# Shaping a minibinder against N-acetylglutamate synthase

The starting design is a 64-residue minibinder that lies across several strands of N-acetylglutamate synthase and the loops beside them. Every structure and binding outcome described here comes from computational prediction, and none is measured.

Target sequence: MASSEIHERLNNRRFTVANNTHGLSGNGTVFHYLVDGGAITGTYRGGRIRMGSQVGRVTGRNTIELLYHCITTEDEILAGWSRGEIGQDQHGLTTLHFVWGWLSGATGGGESSYVELAD

Starting design: MKKYKFKLEIGMHMGIWQAQIFDENGKYLEFAGDDEAKSAEEMREKVVEYLKEELKTDDVEILD

In silico complex, binder last:
């Protein structure tokens, strides 16, 4: 049984949106991931996210794919997909770069970055 | 008077407003997000403030 780099870099770790212009005041959105074998679960909340969840899988050495859904503080329900690449910043913290799109309401997609919280 | 010009692509991923920032020639520069922003317009304003702070100038323009 081989331990994956993704398991080591993602399991039981917390993340925030990269380059957060609000700052890390403790009032922002925090993402928490668990990895078990090739399966991934995630939760997130804070800021304008009342509750959010993700389910997904490992797809390669440093790649994952996820489905996400959440309810916002304004009672919006949002759902979409993400395909991610896991990396490392210059301080050794895990980075997540996603391409993503919508499954509910909206069309289109984009790219996003998240970074592990230092503790 | 020198102005710093940027292009932005604003989106929302997992409920988080965010932007990809490009120079005036369309070269990707960096990503910024703001987990308190509540709209695309608010995210745009946050990015402009961020860029002014980074460059230590008020002379920032967002191109259409």
């Amino acid at each position: 049984m081989a331990s994956s780099e993704i398991h080591e870099r993602l399991n039981n770790r917390r993340f925030t949106v990269a380059n957060n212009t609000h700052g890390l005041s403790g009032n922002g959105t925090v993402f928490h991931y668990l990895v078990d074998g090739g399966a991934i679960t995630g939760t997130y909340r804070g800021g304008r996210i009342r509750m959010g969840s993700q389910v997904g899988r490992v797809t390669g050495r440093n790649t994952i794919e996820l489905l996400y859904h959440c309810i916002t503080t304004e009672d919006e329900i949002l759902a979409g997909w993400s395909r991610g690449e896991i990396g490392q910043d210059q301080h050794g913290l895990t980075t997540l770069h996603f391409v993503w799109g919508w499954l509910s309401g909206a069309t289109g997609g984009g790219e996003s970055s998240y970074v592990e919280l230092a503790d | 008077m020198k102005k710093y010009k940027f292009k932005l692509e604003i989106g929302m991923h997992m409920g988080i407003w965010q932007a990809q920032i490009f120079d005036e020639n369309g070269k990707y520069l960096e990503f910024a997000g703001d987990d308190e922003a509540k709209s695309a317009e608010e995210m745009r304003e946050k990015v402009v403030e961020y860029l002014k702070e980074e460059l230590k100038t008020d002379d920032v323009e967002i191109l259409d």

A binder loop sets Met12, His13, Met14 and Ile16 against a largely aromatic surface that includes target Phe31, Tyr68, Trp100, Trp102 and Tyr114. Alongside it, Gly33 in the binder's third strand forms backbone hydrogen bonds with target Ala18, Asn19 and Thr21, while binder Asp34 and Asp35 engage the same target loop. All mutations are in the binder, and each candidate is compared with the baseline, the best design so far.

## Ile10→Asp and Lys46→His

Loop residue Ile10 has no stable target contact, and Lys46, on the helix, only grazes target Thr21. Calculations indicate that the two mutations favor complex formation, and both are carried forward. Asp10 forms a backbone hydrogen bond with target Gly109, while His46 packs against and hydrogen-bonds to target His22. Either could explain the gain.

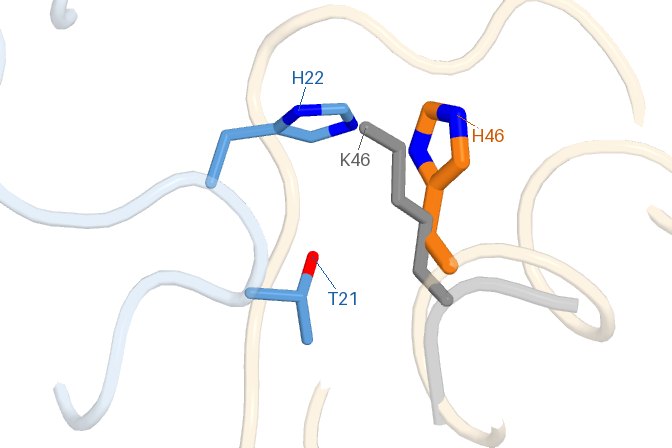
Lys46→His near target Thr21 and His22, with the old side chain gray, the new one orange and target residues blue. These views use one predicted model apiece and draw its polar contacts as dashes; the text goes by what most predictions agree on, which may be fewer bonds.

## His13→Ser and Lys38→His

His13 nestles among target Tyr68, Phe98 and Trp100 and hydrogen-bonds to target Ser82, Ser112 and Tyr114. Loop residue Lys38 forms a salt bridge with target Glu74. The predicted effect is strongly unfavorable, and the pair is dropped. No reliable complex emerges. Serine is probably too small to replace the ring, though losing the salt bridge may also matter.

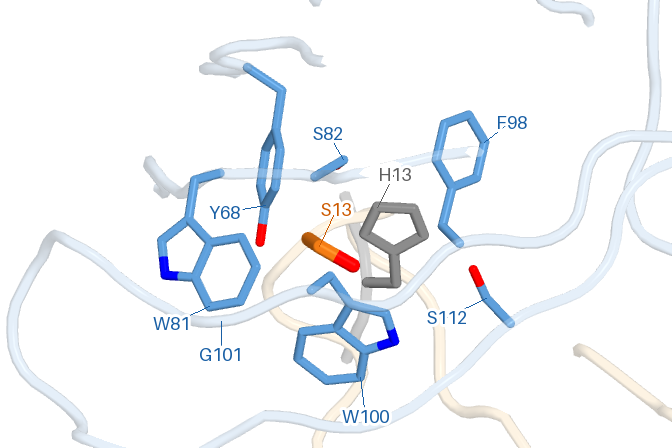
His13→Ser laid onto the baseline pose, among target Tyr68, Ser82, Phe98, Trp100 and Ser112.

## Met14→Gln

Met14 rests against target Phe31, Tyr44, Gln54, Tyr68 and Tyr114. With glutamine in place, the binder is predicted to underperform the baseline, so methionine stays. Gln14 hydrogen-bonds to target Gln54 but leaves target Tyr114, and neighboring His13 loses its bond to target Ser82. This aromatic pocket appears to prefer a nonpolar thioether to an amide.

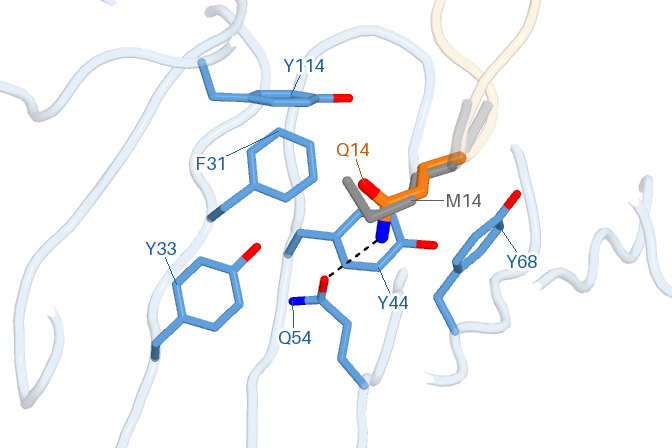
Met14→Gln among target Phe31, Tyr44, Gln54, Tyr68 and Tyr114.

## Ala37→Val

Loop residue Ala37 just brushes target Arg48. When valine is tried, modelled binding drops sharply, and alanine is retained. The candidate has no dependable bound pose. A branched side chain may strain the loop, but the sparse contacts do not establish a cause.

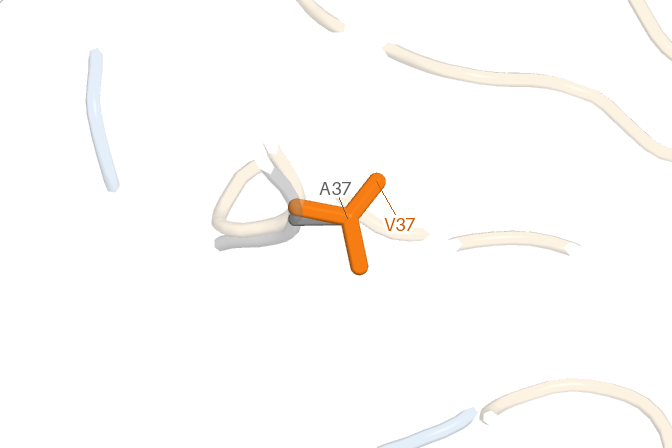
Ala37→Val laid onto the baseline pose, with no target residue near enough to draw.

## Glu9→Asn

Loop residue Glu9 lies against target Glu111 and hydrogen-bonds to its backbone. Calculations indicate that asparagine is roughly neutral toward complex formation, and the baseline stands. Asn9 keeps that bond and packs against target Trp100 and Gly110. Contacts gained and lost elsewhere may cancel out.

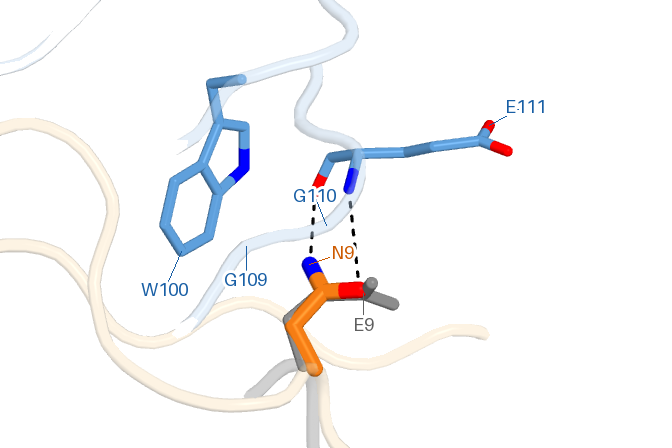
Glu9→Asn beside target Trp100, Gly109, Gly110 and Glu111.

## Lys38→Arg and Val47→Ser

Lys38 pairs with target Glu74, and helix residue Val47 lightly touches target Thr21. The computed effect is highly unfavorable, and neither mutation is kept. The binder cannot be placed with confidence. Arginine preserves the charge but changes its geometry, while serine may weaken the helix; their effects cannot be separated.

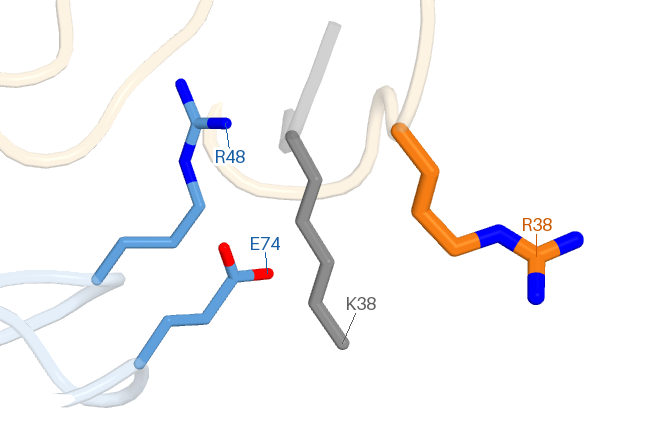
Lys38→Arg near target Arg48 and Glu74.

## Tyr28→Lys

Tyr28 occupies a loop and makes no lasting target contact. With lysine there, the binder is predicted to outperform the baseline and replaces it. Lys28 also lacks a steady partner in this model, although Ile16 gains packing against target Tyr114. Direct contacts do not explain the improvement, which may reflect longer-range electrostatic attraction.

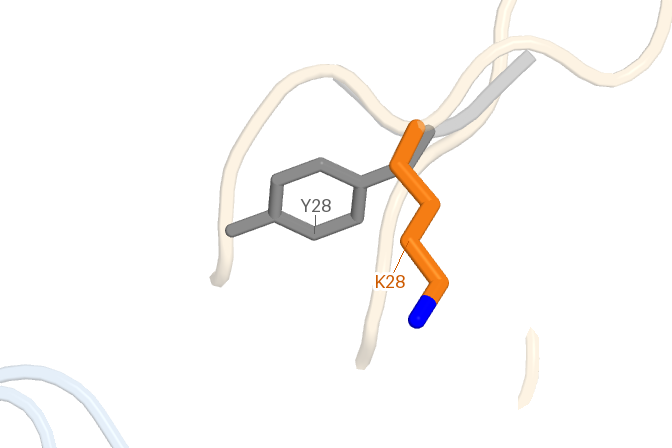
Tyr28→Lys, with no target residue near enough to draw.

## Met12→Phe and Glu36→Met

The Met12 backbone hydrogen-bonds to target Trp102. Loop residue Glu36 touches target His22 and bonds through its backbone to target Arg48. Predicted binding falls steeply with this pair, which is set aside. Phe12 packs against target Leu78 and Trp102, and Met36 against target Gly47. However, Glu9 and Asp10 lose their bonds to the target backbone, which may outweigh the new packing.

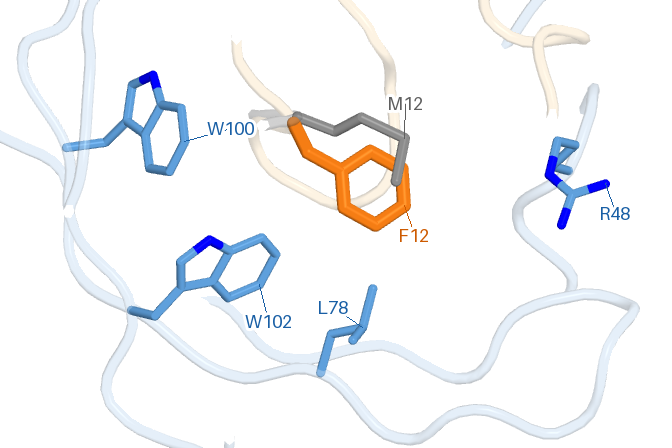
Met12→Phe among target Arg48, Leu78, Trp100 and Trp102.

## Gln18→Phe and Tyr50→Gln

Gln18, on the second strand, touches target Ser112 and bonds to the backbone of target Ser113. Helix residue Tyr50 covers target Asn19 and Thr21. Calculations indicate that the mutations strongly disfavor complex formation, and both are discarded. Phe18 reaches target Val17 and Tyr114, and Gln50 bonds to target Asn19. His13 and Ile16 each lose a contact with target Tyr114, suggesting crowding by the new ring, though removing Tyr50 may contribute.

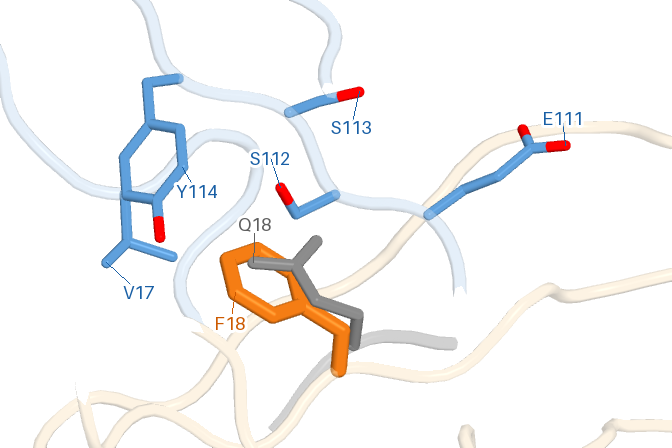
Gln18→Phe beside target Val17, Ser112, Ser113 and Tyr114.

## Arg44→Lys and His46→Lys

On the helix, Arg44 has no regular target partner, and His46 now only skims target Thr21. The predicted effect is very unfavorable, leaving the baseline unchanged. No trustworthy pose results. The starting design accommodates Lys46, so these peripheral contacts alone cannot explain so large a loss.

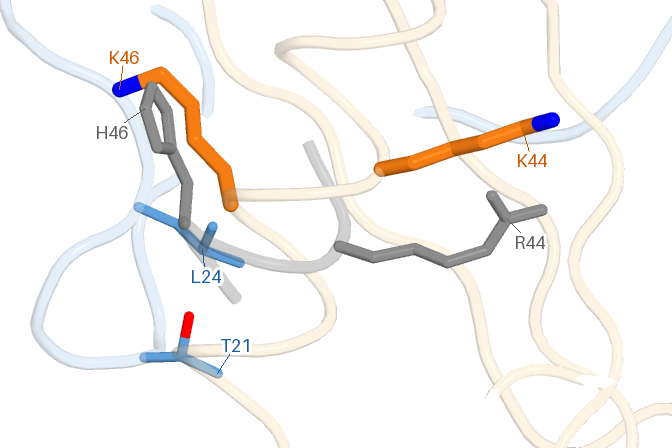
His46→Lys and Arg44→Lys, with target Thr21 and Leu24.

## Met12→Tyr and Phe31→Met

Met12 bonds through its backbone to target Trp102. Binder Phe31, on the third strand, does likewise with target Asn19 and packs against target His97, Glu111 and Ser113. With both mutations, the binder surpasses the baseline in the predictions, and both are adopted. The backbone bonds persist, Tyr12 adds packing against target Leu78 and Trp102, and Met31 lies against target His97, Glu111 and Ser112. Aromatic packing may help, but Phe12 makes similar contacts in a losing candidate, so the hydroxyl or the flexible Met31 could matter.

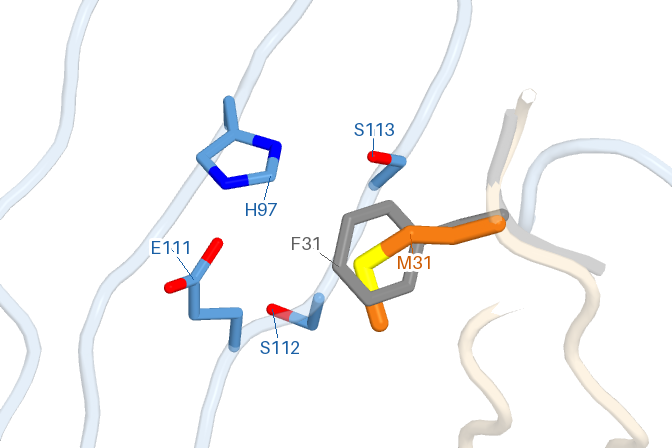
Binder Phe31→Met beside target His97, Glu111, Ser112 and Ser113.

## Asp34→Glu

Asp34, on the third strand, hydrogen-bonds to target Thr21. With glutamate, modelled binding drops markedly, and aspartate stays. Glu34 merely grazes target Leu24 and Ser25, while Glu9 and Asp10 lose their bonds to the target backbone. Since the charge is unchanged, the extra methylene probably carries the carboxylate past its partner.

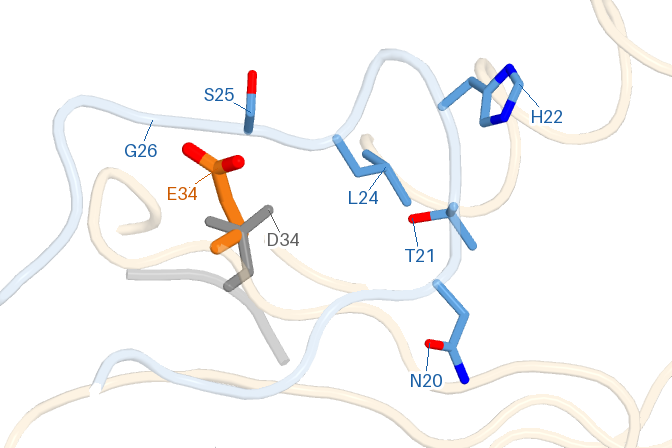
Asp34→Glu near target Thr21, His22, Leu24 and Ser25.

## Ile16→Val and Asp34→Asn

Ile16 contacts target Val17, Thr29, Phe31 and Tyr114, while Asp34 bonds to target Thr21. Calculations indicate that the pair is about neutral toward complex formation, and it is not adopted. Val16 reaches only target Val17, but Asn34 bonds to both target Thr21 and His22, possibly offsetting the lost packing. Length seems to matter more than charge at position 34.

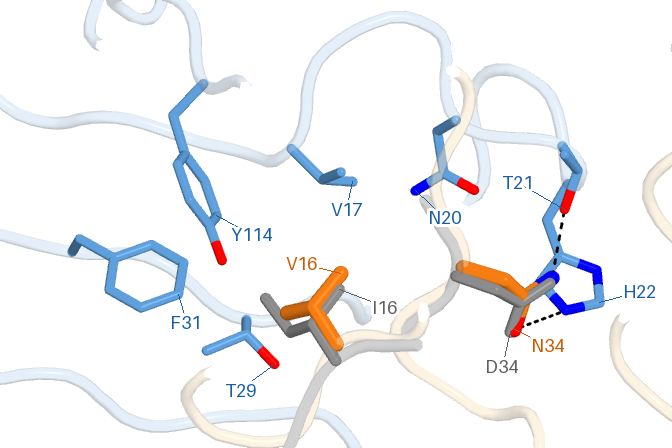
Ile16→Val and Asp34→Asn, with target Val17, Thr21, His22, Thr29, Phe31 and Tyr114.

## Gly11→Lys and Glu30→Leu

Loop residue Gly11 brushes target Trp100, and strand residue Glu30 scarcely meets target Asn19. The computed effect is strongly unfavorable, and the baseline remains. Lys11 packs against target Trp100 and Leu30 against target Thr21, but the binder shifts, and Glu9 and Asp10 lose their bonds to the target backbone. The loop may need glycine's flexibility, although this candidate does not isolate that change.

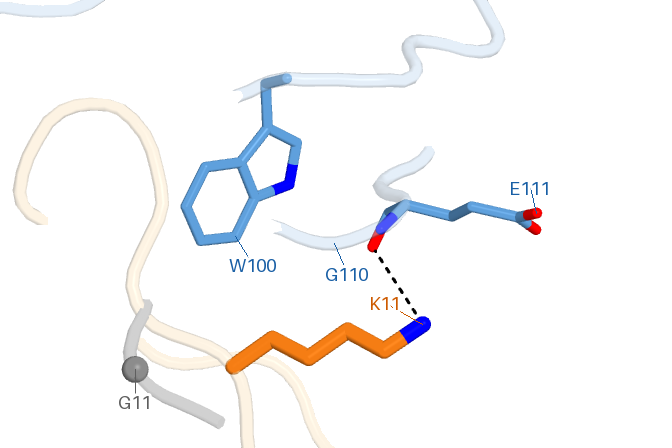
Gly11→Lys near target Trp100, Gly110 and Glu111, with the old binder laid onto the new pose.

## Asp34→Thr and Asp35→Leu

Asp34 bonds to target Thr21, and loop residue Asp35 to target Asn20 and the backbones of target Thr29 and Arg48. With these mutations, the binder is predicted to fall far below the baseline, so both aspartates stay. No convincing complex forms. Leucine cannot make side-chain hydrogen bonds, and branched threonine may fit poorly, plausibly undoing this polar network.

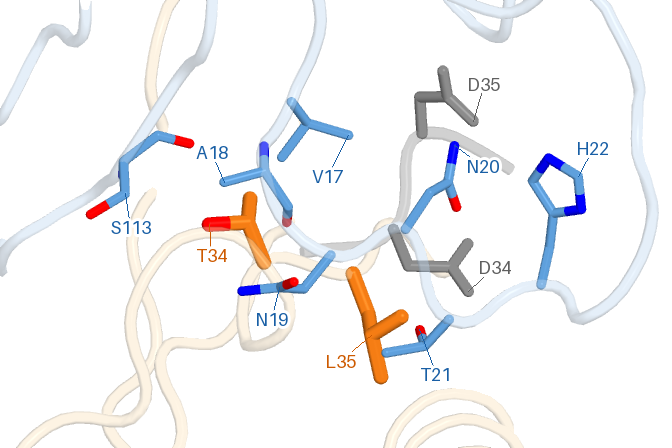
Asp34→Thr and Asp35→Leu laid onto the baseline pose, near target Asn19, Asn20, Thr21 and His22.

## Glu30→Leu and His46→Tyr

Glu30 makes glancing contact with target Asn19, as His46 does with target Thr21 and His22. Binding declines steeply in the model, and the pair is rejected. Neither new residue holds a target contact, and Tyr12, Met14 and Gln18 lose interactions, suggesting an indirect effect. Both candidates carrying Leu30 fare poorly, but neither tests it alone.

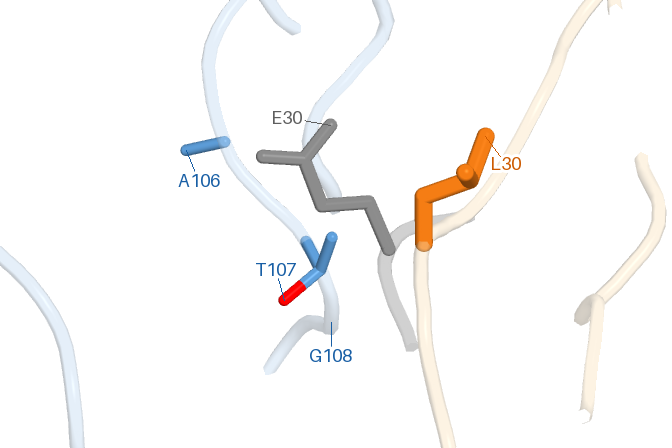
Glu30→Leu near target Ala106, Thr107 and Gly108, with the old binder laid onto the new pose.

## Gln18→Ile

Gln18 now touches target Ser112 and hydrogen-bonds to target Tyr114. Calculations indicate that isoleucine heavily disfavors complex formation, and glutamine is retained. The bound arrangement becomes uncertain. Together with the Phe18 candidate, this suggests that the site suits a slender side chain able to hydrogen-bond.

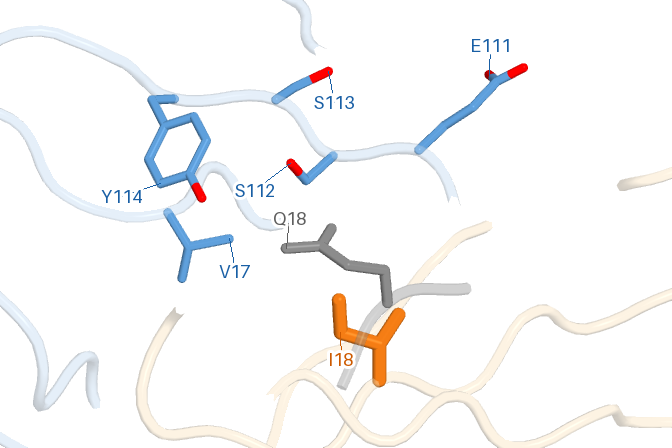
Gln18→Ile beside target Val17, Ser112, Ser113 and Tyr114.

## Glu9→Ala and Glu36→Met

Glu9 lies against target Gly110 and Glu111, bonding to the latter's backbone, and Glu36 touches target His22. The predicted effect is favorable, and both mutations join the baseline. Ala9 packs against target Trp100, while Met36 spans target His22 and Gly47. Added nonpolar contact and less repulsion from target Glu111 are plausible causes. Met36 also occurs in the losing Phe12 candidate, so its own contribution is unclear.

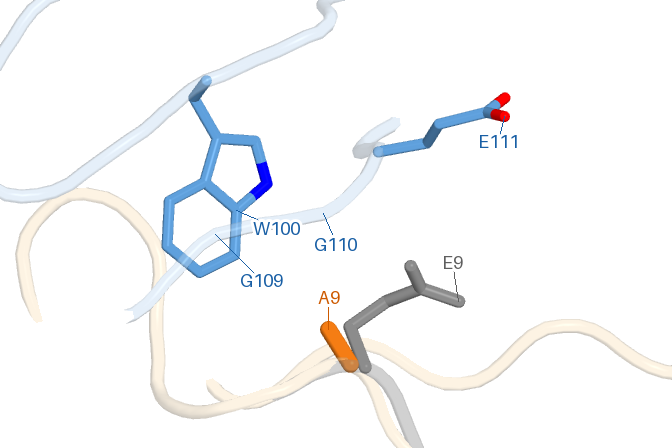
Glu9→Ala beside target Trp100, Gly109, Gly110 and Glu111.

## Ile16→Met and Val47→Asp

Ile16 sits against target Val17, Thr29, Phe31 and Tyr114, and Val47 grazes target Thr21. With both replaced, the binder is predicted to trail the baseline by a wide margin, and neither mutation is kept. Met16 retains the same partners, and Asp47 bonds to target Thr21, but Asp34 and Asp35 lose their bonds to target His22. Another carboxylate may disturb their network, though Met16 could share responsibility.

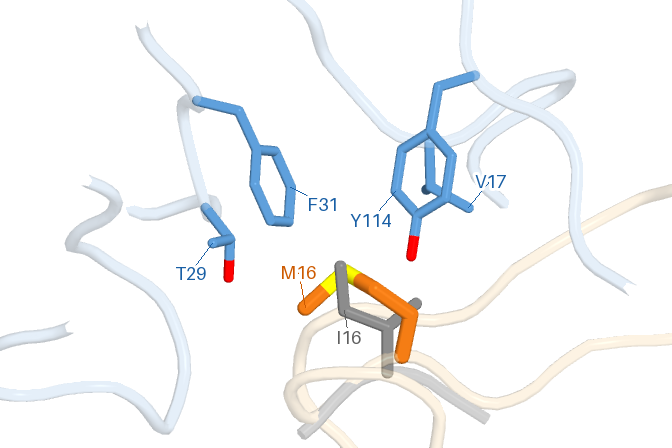
Ile16→Met among target Val17, Thr29, Phe31 and Tyr114.

## What the target asks of a binder

The best design carries Glu9→Ala, Ile10→Asp, Met12→Tyr, Tyr28→Lys, Phe31→Met, Glu36→Met and Lys46→His. Its predicted binding is far better than that of the start, and its interface is modelled with confidence.

Final design: MKKYKFKLADGYHMGIWQAQIFDENGKKLEMAGDDMAKSAEEMREHVVEYLKEELKTDDVEILD

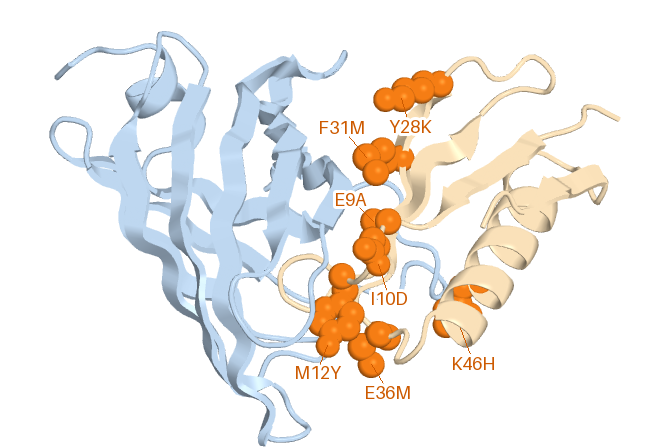
The final complex, with the target pale blue, the binder pale orange and side chains that differ from the start as orange spheres.

The predictions favor a loop that complements the target's aromatic surface, with histidine at binder position 13 for packing and hydrogen bonding, methionine at 14 and a nonpolar residue at 16. Beside it, they favor closely fitted polar groups: glutamine at 18, a short aspartate or perhaps asparagine at 34, and aspartate at 35, next to the backbone pairing of Gly33.

At the binder's rim, the models prefer Lys28, which forms a salt bridge with target Glu111 in the final complex. Ala9, Asp10, Tyr12, Met31, Met36 and His46 are supported only as members of pairs.

The predictions argue against making position 14 polar, making 18 hydrophobic, lengthening 34 or placing valine at 37. They also give little reward to a new contact that comes at the cost of the hydrogen bonds positioning the rest of the binder.